The target is a flavodoxin-like domain-containing protein from Lentilactobacillus, possibly just one domain of it.

Target sequence: MTDKTDVLVVYFSMTGNTKRAAEEIALKVKGDIVRLTPKVPYPDDYSKLSEVAKQQLDQHQLPELANDHIDLSPYNVVFIGYPAWWAQPSMLLHTFFKQEHFDGQEVIPFMTSVSSKVEESLPVVEKLLQGDVELLDGITANSNDQIDSFLKEEGLIR

Starting nanobody, numbered sequentially along the chain: QVQLQESGGGLVQPGGSLRLSCAASGRKLGNLALGWFRQAPGKGREFVASISVLLGELDYTDSVKGRFTISRDNAKNTMYLQMNNLKPEDTATYYCARGKKYALATSESEYSHWGQGTQVTVSS

Structure prediction before any mutation:
């Protein structure tokens, strides 16, 4: 039907905002979708969640993933989504980047945030990517309009 | 970083053919848009052809339509420009480039990585 390359959407979400963005992207690009799950769940309480997340960031703690190995080799384009915690990916994403092998993929980050734009997170993402991988511009993915505009402008959908 | 190198240029008579190659090294070409540009002496660099692998789309400047064909061979990490029925006005240095996006683009500013160029001279 289509000769589009295989696309994967990988994301972490706590409040559902990033999940909704990930689902919209995957629907539009006809991609597979994988949710990253921490082995030790984050607290539901916002104040306790914030404390745990900040401690992980400040101390560079890499929380374990509950996910089995995610084989990236079938995919050429990988969207990687996260909520903005202190304008960057949560430390769970650091675990993902460290554990998984990129070989020839193009990576498109997307981020949901009340106040931050994805561009603020790109320096961190760039440092985390290892191997033969290309980091592209990302999506500040707070609305379906922002997602649609990016996908069309980038040439990922018509 | 991807590095691009053109080859296949040369001297050819009007009506002749050449095939230019753009080999990528350092990284795979990937799925970002690819393009060919050319620059005649004393002129700016102008768009010739572009391919969007992801969307399966091609674009050509009007003066080369029907004569030039852009293509790629993913296994060889190489893009091509087949140039048939060459004319003296096709004389230029030809450059391959990789775009910043997946969409076709005709402007130099939409391309981030460039080869060093190969000379094509069409003369009797």
């Amino acid at each position: 039907m289509t000769d589009k390359t295989d696309v994967l959407v990988v994301y972490f979400s706590m409040t559902g905002n990033t999940k909704r963005a990930a689902e919209e992207i995957a629907l539009k690009v006809k991609g597979d979708i994988v949710r990253l799950t921490p082995k030790v769940p984050y607290p539901d309480d916002y104040s306790k969640l914030s404390e745990v997340a900040k401690q992980q960031l400040d101390q560079h703690q890499l929380p374990e993933l509950a996910n089995d190995h995610i084989d990236l080799s079938p995919y050429n384009v990988v969207f990687i989504g996260y909520p903005a915690w202190w304008a960057q990916p949560s430390m769970l994403l650091h675990t993902f980047f460290k554990q998984e092998h990129f070989d020839g993929q193009e990576v498109i980050p997307f981020m949901t945030s009340v106040s931050s734009k994805v561009e603020e997170s790109l320096p961190v993402v760039e440092k985390l990517l290892q191997g033969d991988v290309e980091l592209l511009d990302g999506i500040t993915a707070n609305s379906n309009d922002q997602i649609d505009s990016f996908l069309k402008e980038e040439g990922l959908i018509r | 970083q991807v590095q691009l190198q053109e080859s296949g240029g040369g001297l050819v008579q009007p009506g002749g053919s050449l095939r230019l190659s753009c080999a990528a090294s350092g990284r795979k070409l990937g799925n970002l848009a690819l393009g060919w540009f050319r620059q005649a002496p004393g002129k700016g660099r102008e768009f010739v052809a572009s391919i969007s692998v992801l969307l399966g789309e091609l674009d050509y400047t009007d003066s080369v339509k029907g004569r030039f064909t852009i293509s790629r061979d993913n296994a060889k990490n190489t893009m091509y420009l087949q140039m048939n029925n060459l004319k003296p006005e096709d004389t230029a240095t030809y450059y391959c480039a990789r775009g910043k996006k997946y969409a076709l683009a005709t402007s130099e500013s939409e391309y981030s990585h460039w080869g060093q160029g190969t000379q094509v001279t069409v003369s009797s």

Nothing here comes from an experiment: all structures and effects on binding are computed predictions.

## Step 1: K28Y

The binder's K28, in CDR1, only grazes the target's D103, G104 and D132. If we introduce K28Y, does predicted binding go down?

Yes, it drops sharply, and the starting design remains the template, the best design so far. The variant cannot be placed reliably on the target. Lysine's charge may matter near these aspartates, though such faint contacts hardly explain so large a loss.

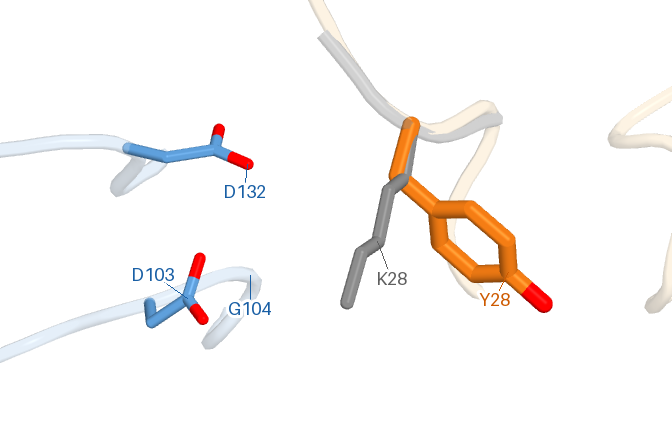
K28Y laid onto the template's pose near target D103, G104 and D132, with the old side chain gray, the new one orange and target residues blue. Only one of the repeated predictions is pictured each time, with dashes for its possible hydrogen bonds; some don't hold up in repeat predictions, and the text doesn't count them.

## Step 2: L55W

In CDR2, L55 rests against the target's G155 and hydrogen-bonds to target R158 through its backbone. Would L55W hurt the binder's modelled grip?

No, it would improve it, and this variant becomes the template. W55 hydrogen-bonds to the backbone of G155 and lies against the target's I157 and R158. Its broad ring, which carries a hydrogen-bond donor, plausibly suits this C-terminal loop.

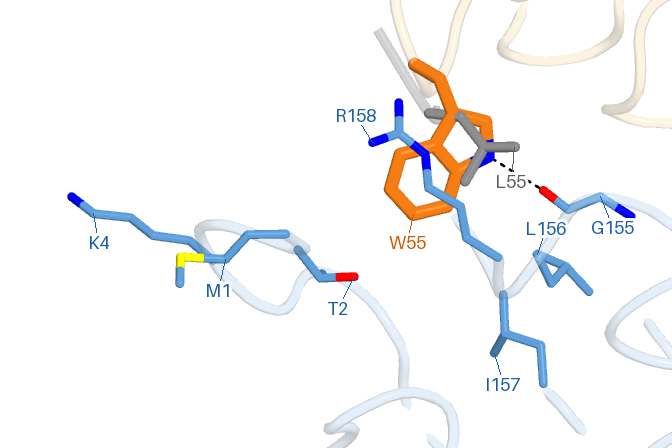
L55W with target M1, T2, K4 and G155 to R158.

## Step 3: L54K

Next door, the binder's L54 only brushes the target's G155 and L156. Does L54K leave the target bound more firmly than the template does?

No, about as firmly by prediction, so the edit is not kept. K54 leans on L156 but forms no salt bridge. Its hydrocarbon stem probably just stands in for leucine.

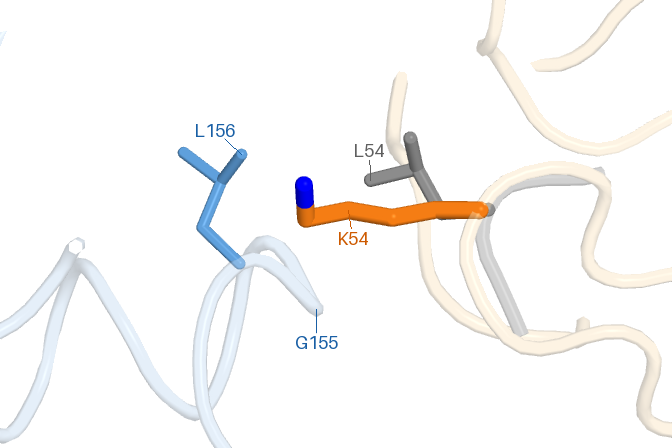
L54K beside target G155 and L156.

## Step 4: L54R

The template still has L54, in light contact with target G155 and L156. Is L54R favourable or unfavourable for predicted binding?

Favourable, and it joins W55 in the template. R54 forms a salt bridge with the target's D6. Elsewhere, the binder's K28 pairs with target D103 and its N31 settles against target N76 and E106, while W55 leaves I157. Since lysine brought no gain, arginine's longer reach and broad charged tip probably matter here.

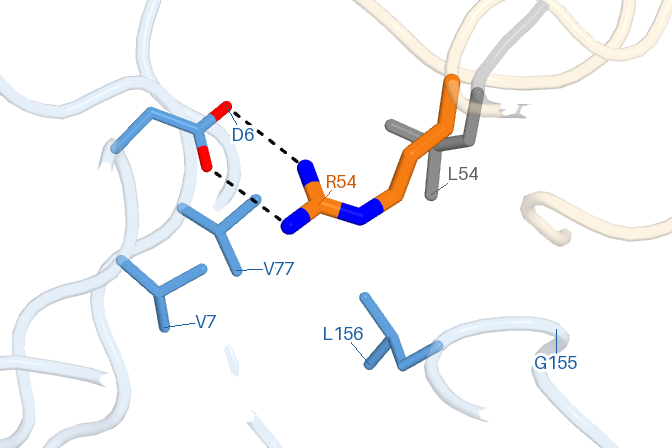
L54R with target D6, V7, V77, G155 and L156.

## Step 5: R27Y

The binder's R27, in CDR1, touches the target's D132, hydrogen-bonds to the backbone of its V133 and forms a salt bridge with its E134. With R27Y, does computed binding fall?

No, it holds roughly steady, and the template is unchanged. Y27 keeps only the contact with D132, and the bridge from binder K28 to target D103 also disappears. These polar links appear to contribute little, perhaps because water competes for them.

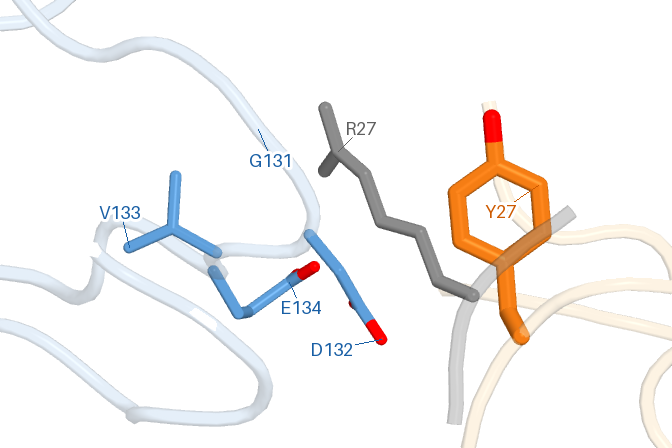
R27Y alongside target G131, D132, V133 and E134.

## Step 6: K28P and L32Y

The binder's K28 now pairs with target D103 and makes a backbone hydrogen bond to target D132, while its L32 sits on target L136. Would K28P with L32Y loosen the predicted grip?

Yes, greatly, so neither is kept. P28 has no lasting contact, Y32 lies against target E106 instead of L136, and the binder's N31 loses its side-chain hold on N76 and E106. Proline lacks both a charge and a backbone NH, and tyrosine may be too bulky, but their effects cannot be separated.

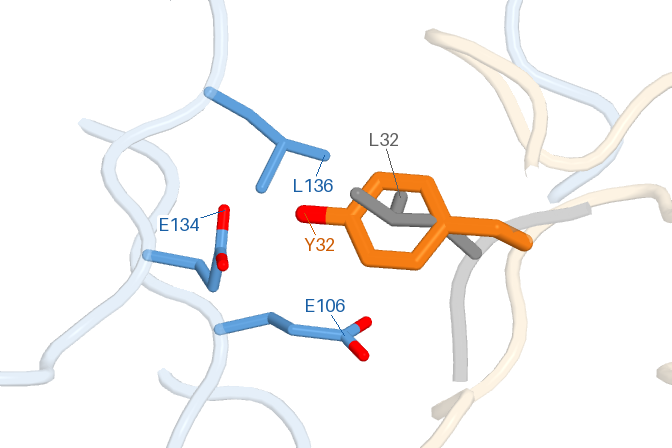
L32Y near target E106, E134 and L136.

## Step 7: Y102S

In CDR3, Y102 nestles among the target's V77, E106, L136, E154, G155 and L156. It hydrogen-bonds to E106 and, backbone to backbone, to E154. Is the target expected to be held more firmly with Y102S?

No, far less firmly, and tyrosine stays. S102 retains only the backbone bond to E154 and a contact with G155, and CDR1 loses contacts too. Serine is probably too small to cover the hydrophobic residues or carry its hydroxyl as far as E106.

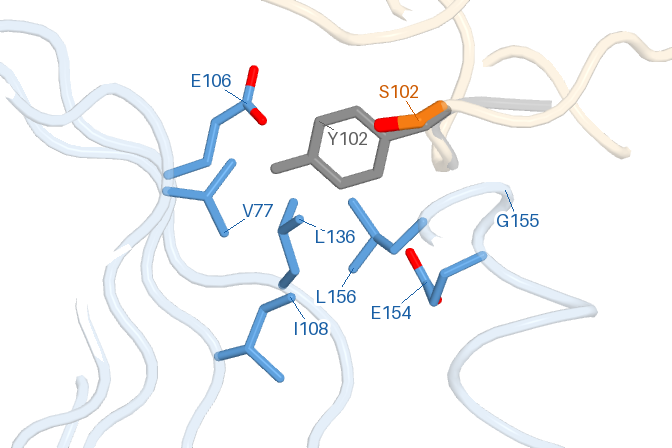
Y102S among target V77, E106, I108, L136, E154, G155 and L156.

## Step 8: R54G and E57D

The binder's R54 and E57 form salt bridges with the target's D6 and R158, respectively. Is R54G with E57D favourable or unfavourable?

Unfavourable by prediction, so the template stands. D57 still pairs with R158, but G54 makes no stable contact, and several contacts elsewhere fade. Losing the bridge to D6 is a likely cause, although the shorter acid or glycine's flexibility could contribute.

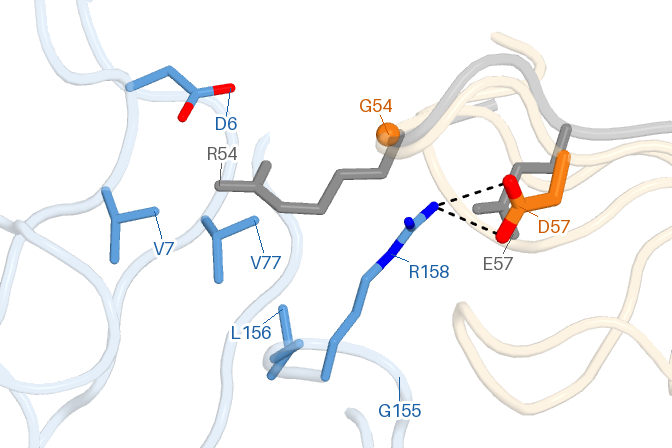
R54G and E57D with target D6, V7, V77, G155, L156 and R158.

## Step 9: R54D and E57I

The same bridges, to target D6 and R158, are still in place. If we make R54D and E57I, does modelled binding go down?

Yes, steeply, and both edits are dropped. No dependable bound arrangement emerges. Aspartate would presumably repel D6, and isoleucine offers R158 no opposite charge, so either could be responsible.

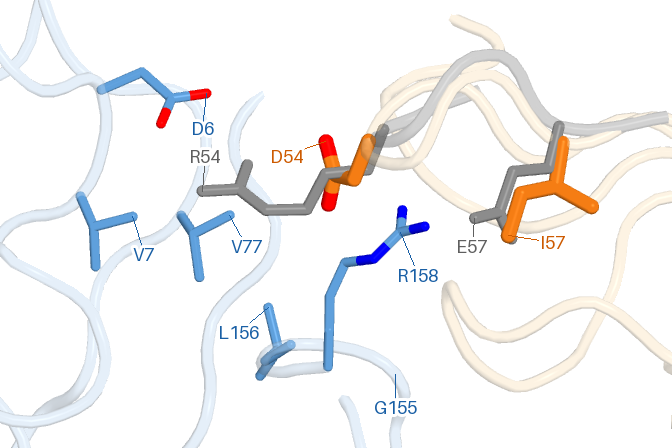
R54D and E57I laid onto the template's pose near target D6, V7, V77, G155, L156 and R158.

## Step 10: N31T and W55L

The binder's N31 touches target N76 and E106, hydrogen-bonding to E106 through both backbone and side chain. Its W55 bonds to the backbone of target G155 and contacts L156 and R158. Would N31T with W55L weaken the predicted hold?

No, it would strengthen it, and both enter the template. T31 keeps the N76 contact and both bonds to E106. L55 lies along G155, I157 and R158 and regains its backbone bond to R158. Meanwhile, binder R27 lets go of target V133 and E134, and K28 of D103.

Compact threonine may fit E106 more neatly, or leucine may work better now that R54 is beside it. The contacts do not settle which edit helps, given that tryptophan was preferred in step 2.

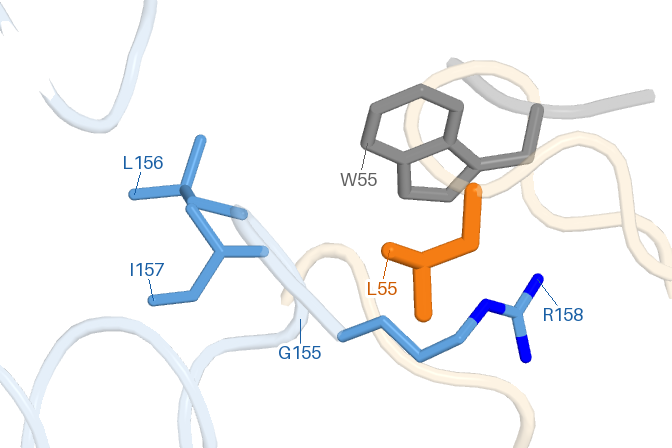
W55L against target G155, L156, I157 and R158.

## Step 11: T31D and Y102A

The binder's T31 touches target N76, and both it and Y102 hydrogen-bond to target E106, with Y102 also covering the patch around V77, L136 and L156. Does T31D with Y102A give a firmer predicted complex?

No, a much weaker one, and the template stays. D31 scarcely meets E106, and A102 contacts only target E154. The binder shifts, and its R54 parts from target D6. Placing one acid beside another and removing the ring are both plausible causes.

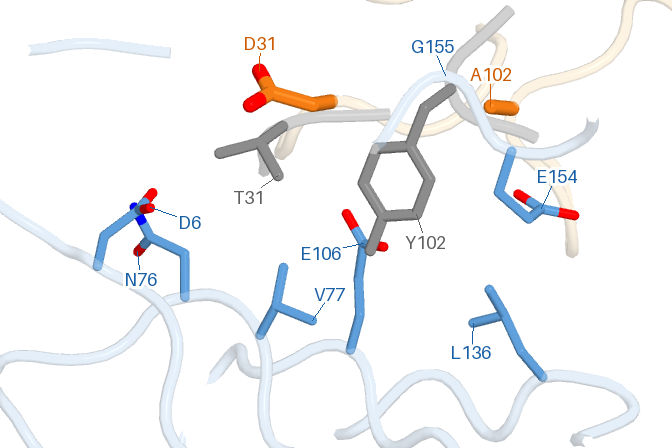
Y102A and T31D with target D6, N76, V77, E106, L136, E154 and G155.

## Step 12: L32D

The binder's L32 rests on L136, in a target loop. Is L32D favourable or unfavourable in the model?

Strongly unfavourable, so leucine remains. The variant finds no convincing position on the target. Aspartate probably both sacrifices a hydrophobic contact and brings negative charge close to the target's E106 and E134.

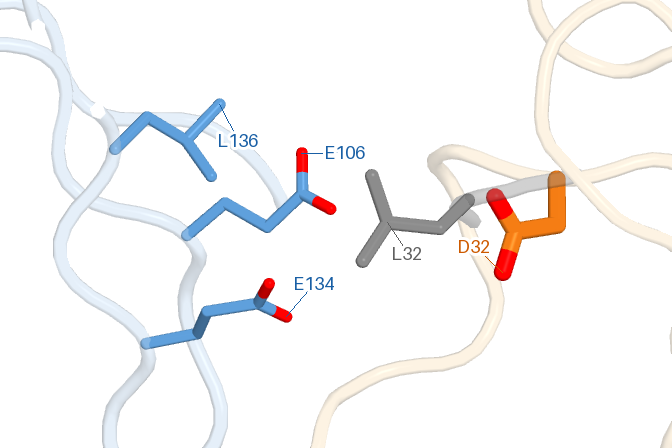
L32D near target E106, E134 and L136.

## Step 13: L55D and Y102L

The binder's L55 lines target G155, I157 and R158, while Y102 spans the hydrophobic patch and bonds to target E106 and E154. With L55D and Y102L, does predicted binding decline?

Yes, by a wide margin, and neither is carried forward. D55 only skims G155. L102 still touches target L136 and L156 and keeps a backbone bond to E154, but misses V77 and E106. Both positions seem to lose useful packing, though their shares of the loss are unknown.

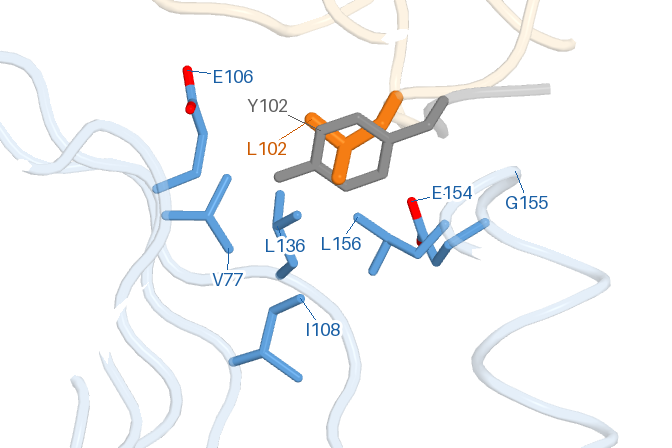
Y102L among target V77, E106, I108, L136, E154, G155 and L156.

## Step 14: L32R

The binder's L32 still contacts only target L136. Would L32R hurt the computed grip?

Yes, it would weaken it, so the template is retained. R32 keeps the L136 contact and adds salt bridges to target E106 and E134. However, binder T31 loses its backbone bond to E106, and R54 leaves target L156. The bulkier side chain may displace its neighbours, costing more than the new bridges return.

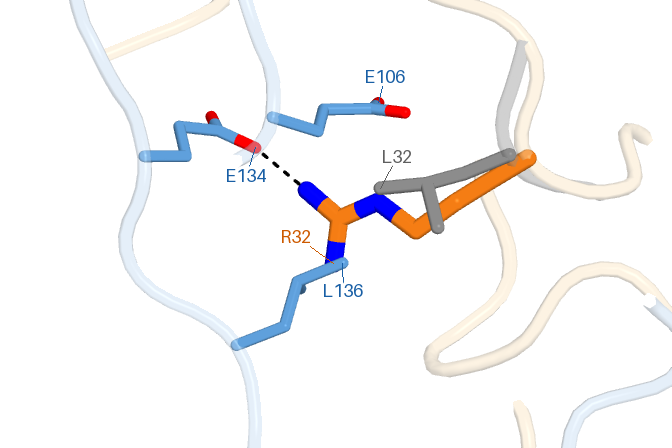
L32R with target E106, E134 and L136.

## Step 15: L32N and R54L

The binder's L32 sits on target L136, and its R54 pairs with target D6 while leaning on L156. Does L32N with R54L leave the target bound more firmly?

No, far less firmly according to the model, and both are discarded. The binder docks differently, with N32 bonding to the backbone of target L135 and L54 touching target P123. Earlier designs held the original site with L54, which casts suspicion on L32N, though it is not tested alone.

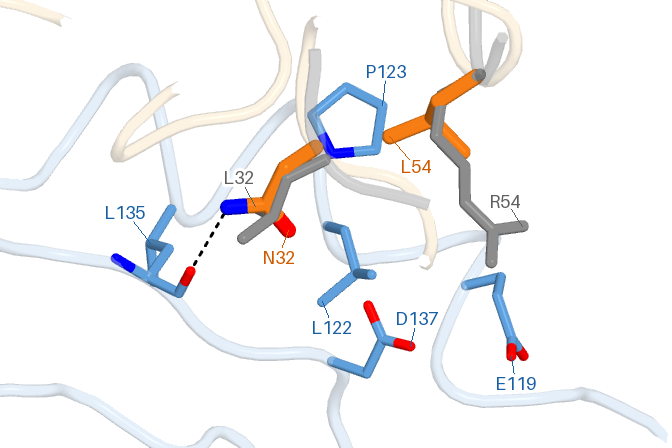
R54L and L32N with target E119, L122, P123, L135 and D137, the template laid onto the variant's pose.

## What the predictions favor

The best design overall comes from step 10 and differs from the start by N31T and L54R. It is predicted to bind far better than the starting nanobody, with a confidently modelled interface.

Final sequence: QVQLQESGGGLVQPGGSLRLSCAASGRKLGTLALGWFRQAPGKGREFVASISVRLGELDYTDSVKGRFTISRDNAKNTMYLQMNNLKPEDTATYYCARGKKYALATSESEYSHWGQGTQVTVSS

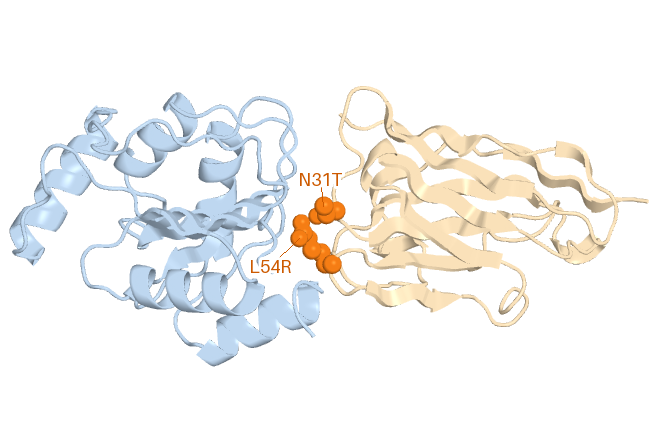
The whole final complex, with the target pale blue, the binder pale orange and side chains that differ from the start as orange spheres.

The predictions favor a binder that covers a small hydrophobic patch and matches the charges around it. At the centre, they favor tyrosine at binder position 102, lying on target V77, L136 and L156 and bonding to E106. Leucine at 32 adds a contact with L136. In CDR2, they favor arginine at 54 to reach target D6, and leucine or tryptophan at 55 along the target's tail. A small, neutral hydrogen-bonding residue such as threonine at 31 suits target E106.

The best model also pairs binder E57 with target R158, R98 with E134 and K101 with E153, and bonds the backbone of binder A103 to target E154, although none of these is tested alone. Position 27 tolerates tyrosine, whereas K28 seems worth keeping despite its intermittent contacts.

The predictions argue against shrinking Y102 or replacing L32 with a charged residue, even one that adds salt bridges. They also discourage new acids on this largely acidic surface: every variant with aspartate at binder position 31, 32, 54 or 55 is predicted to bind much more weakly, though only L32D is tested by itself.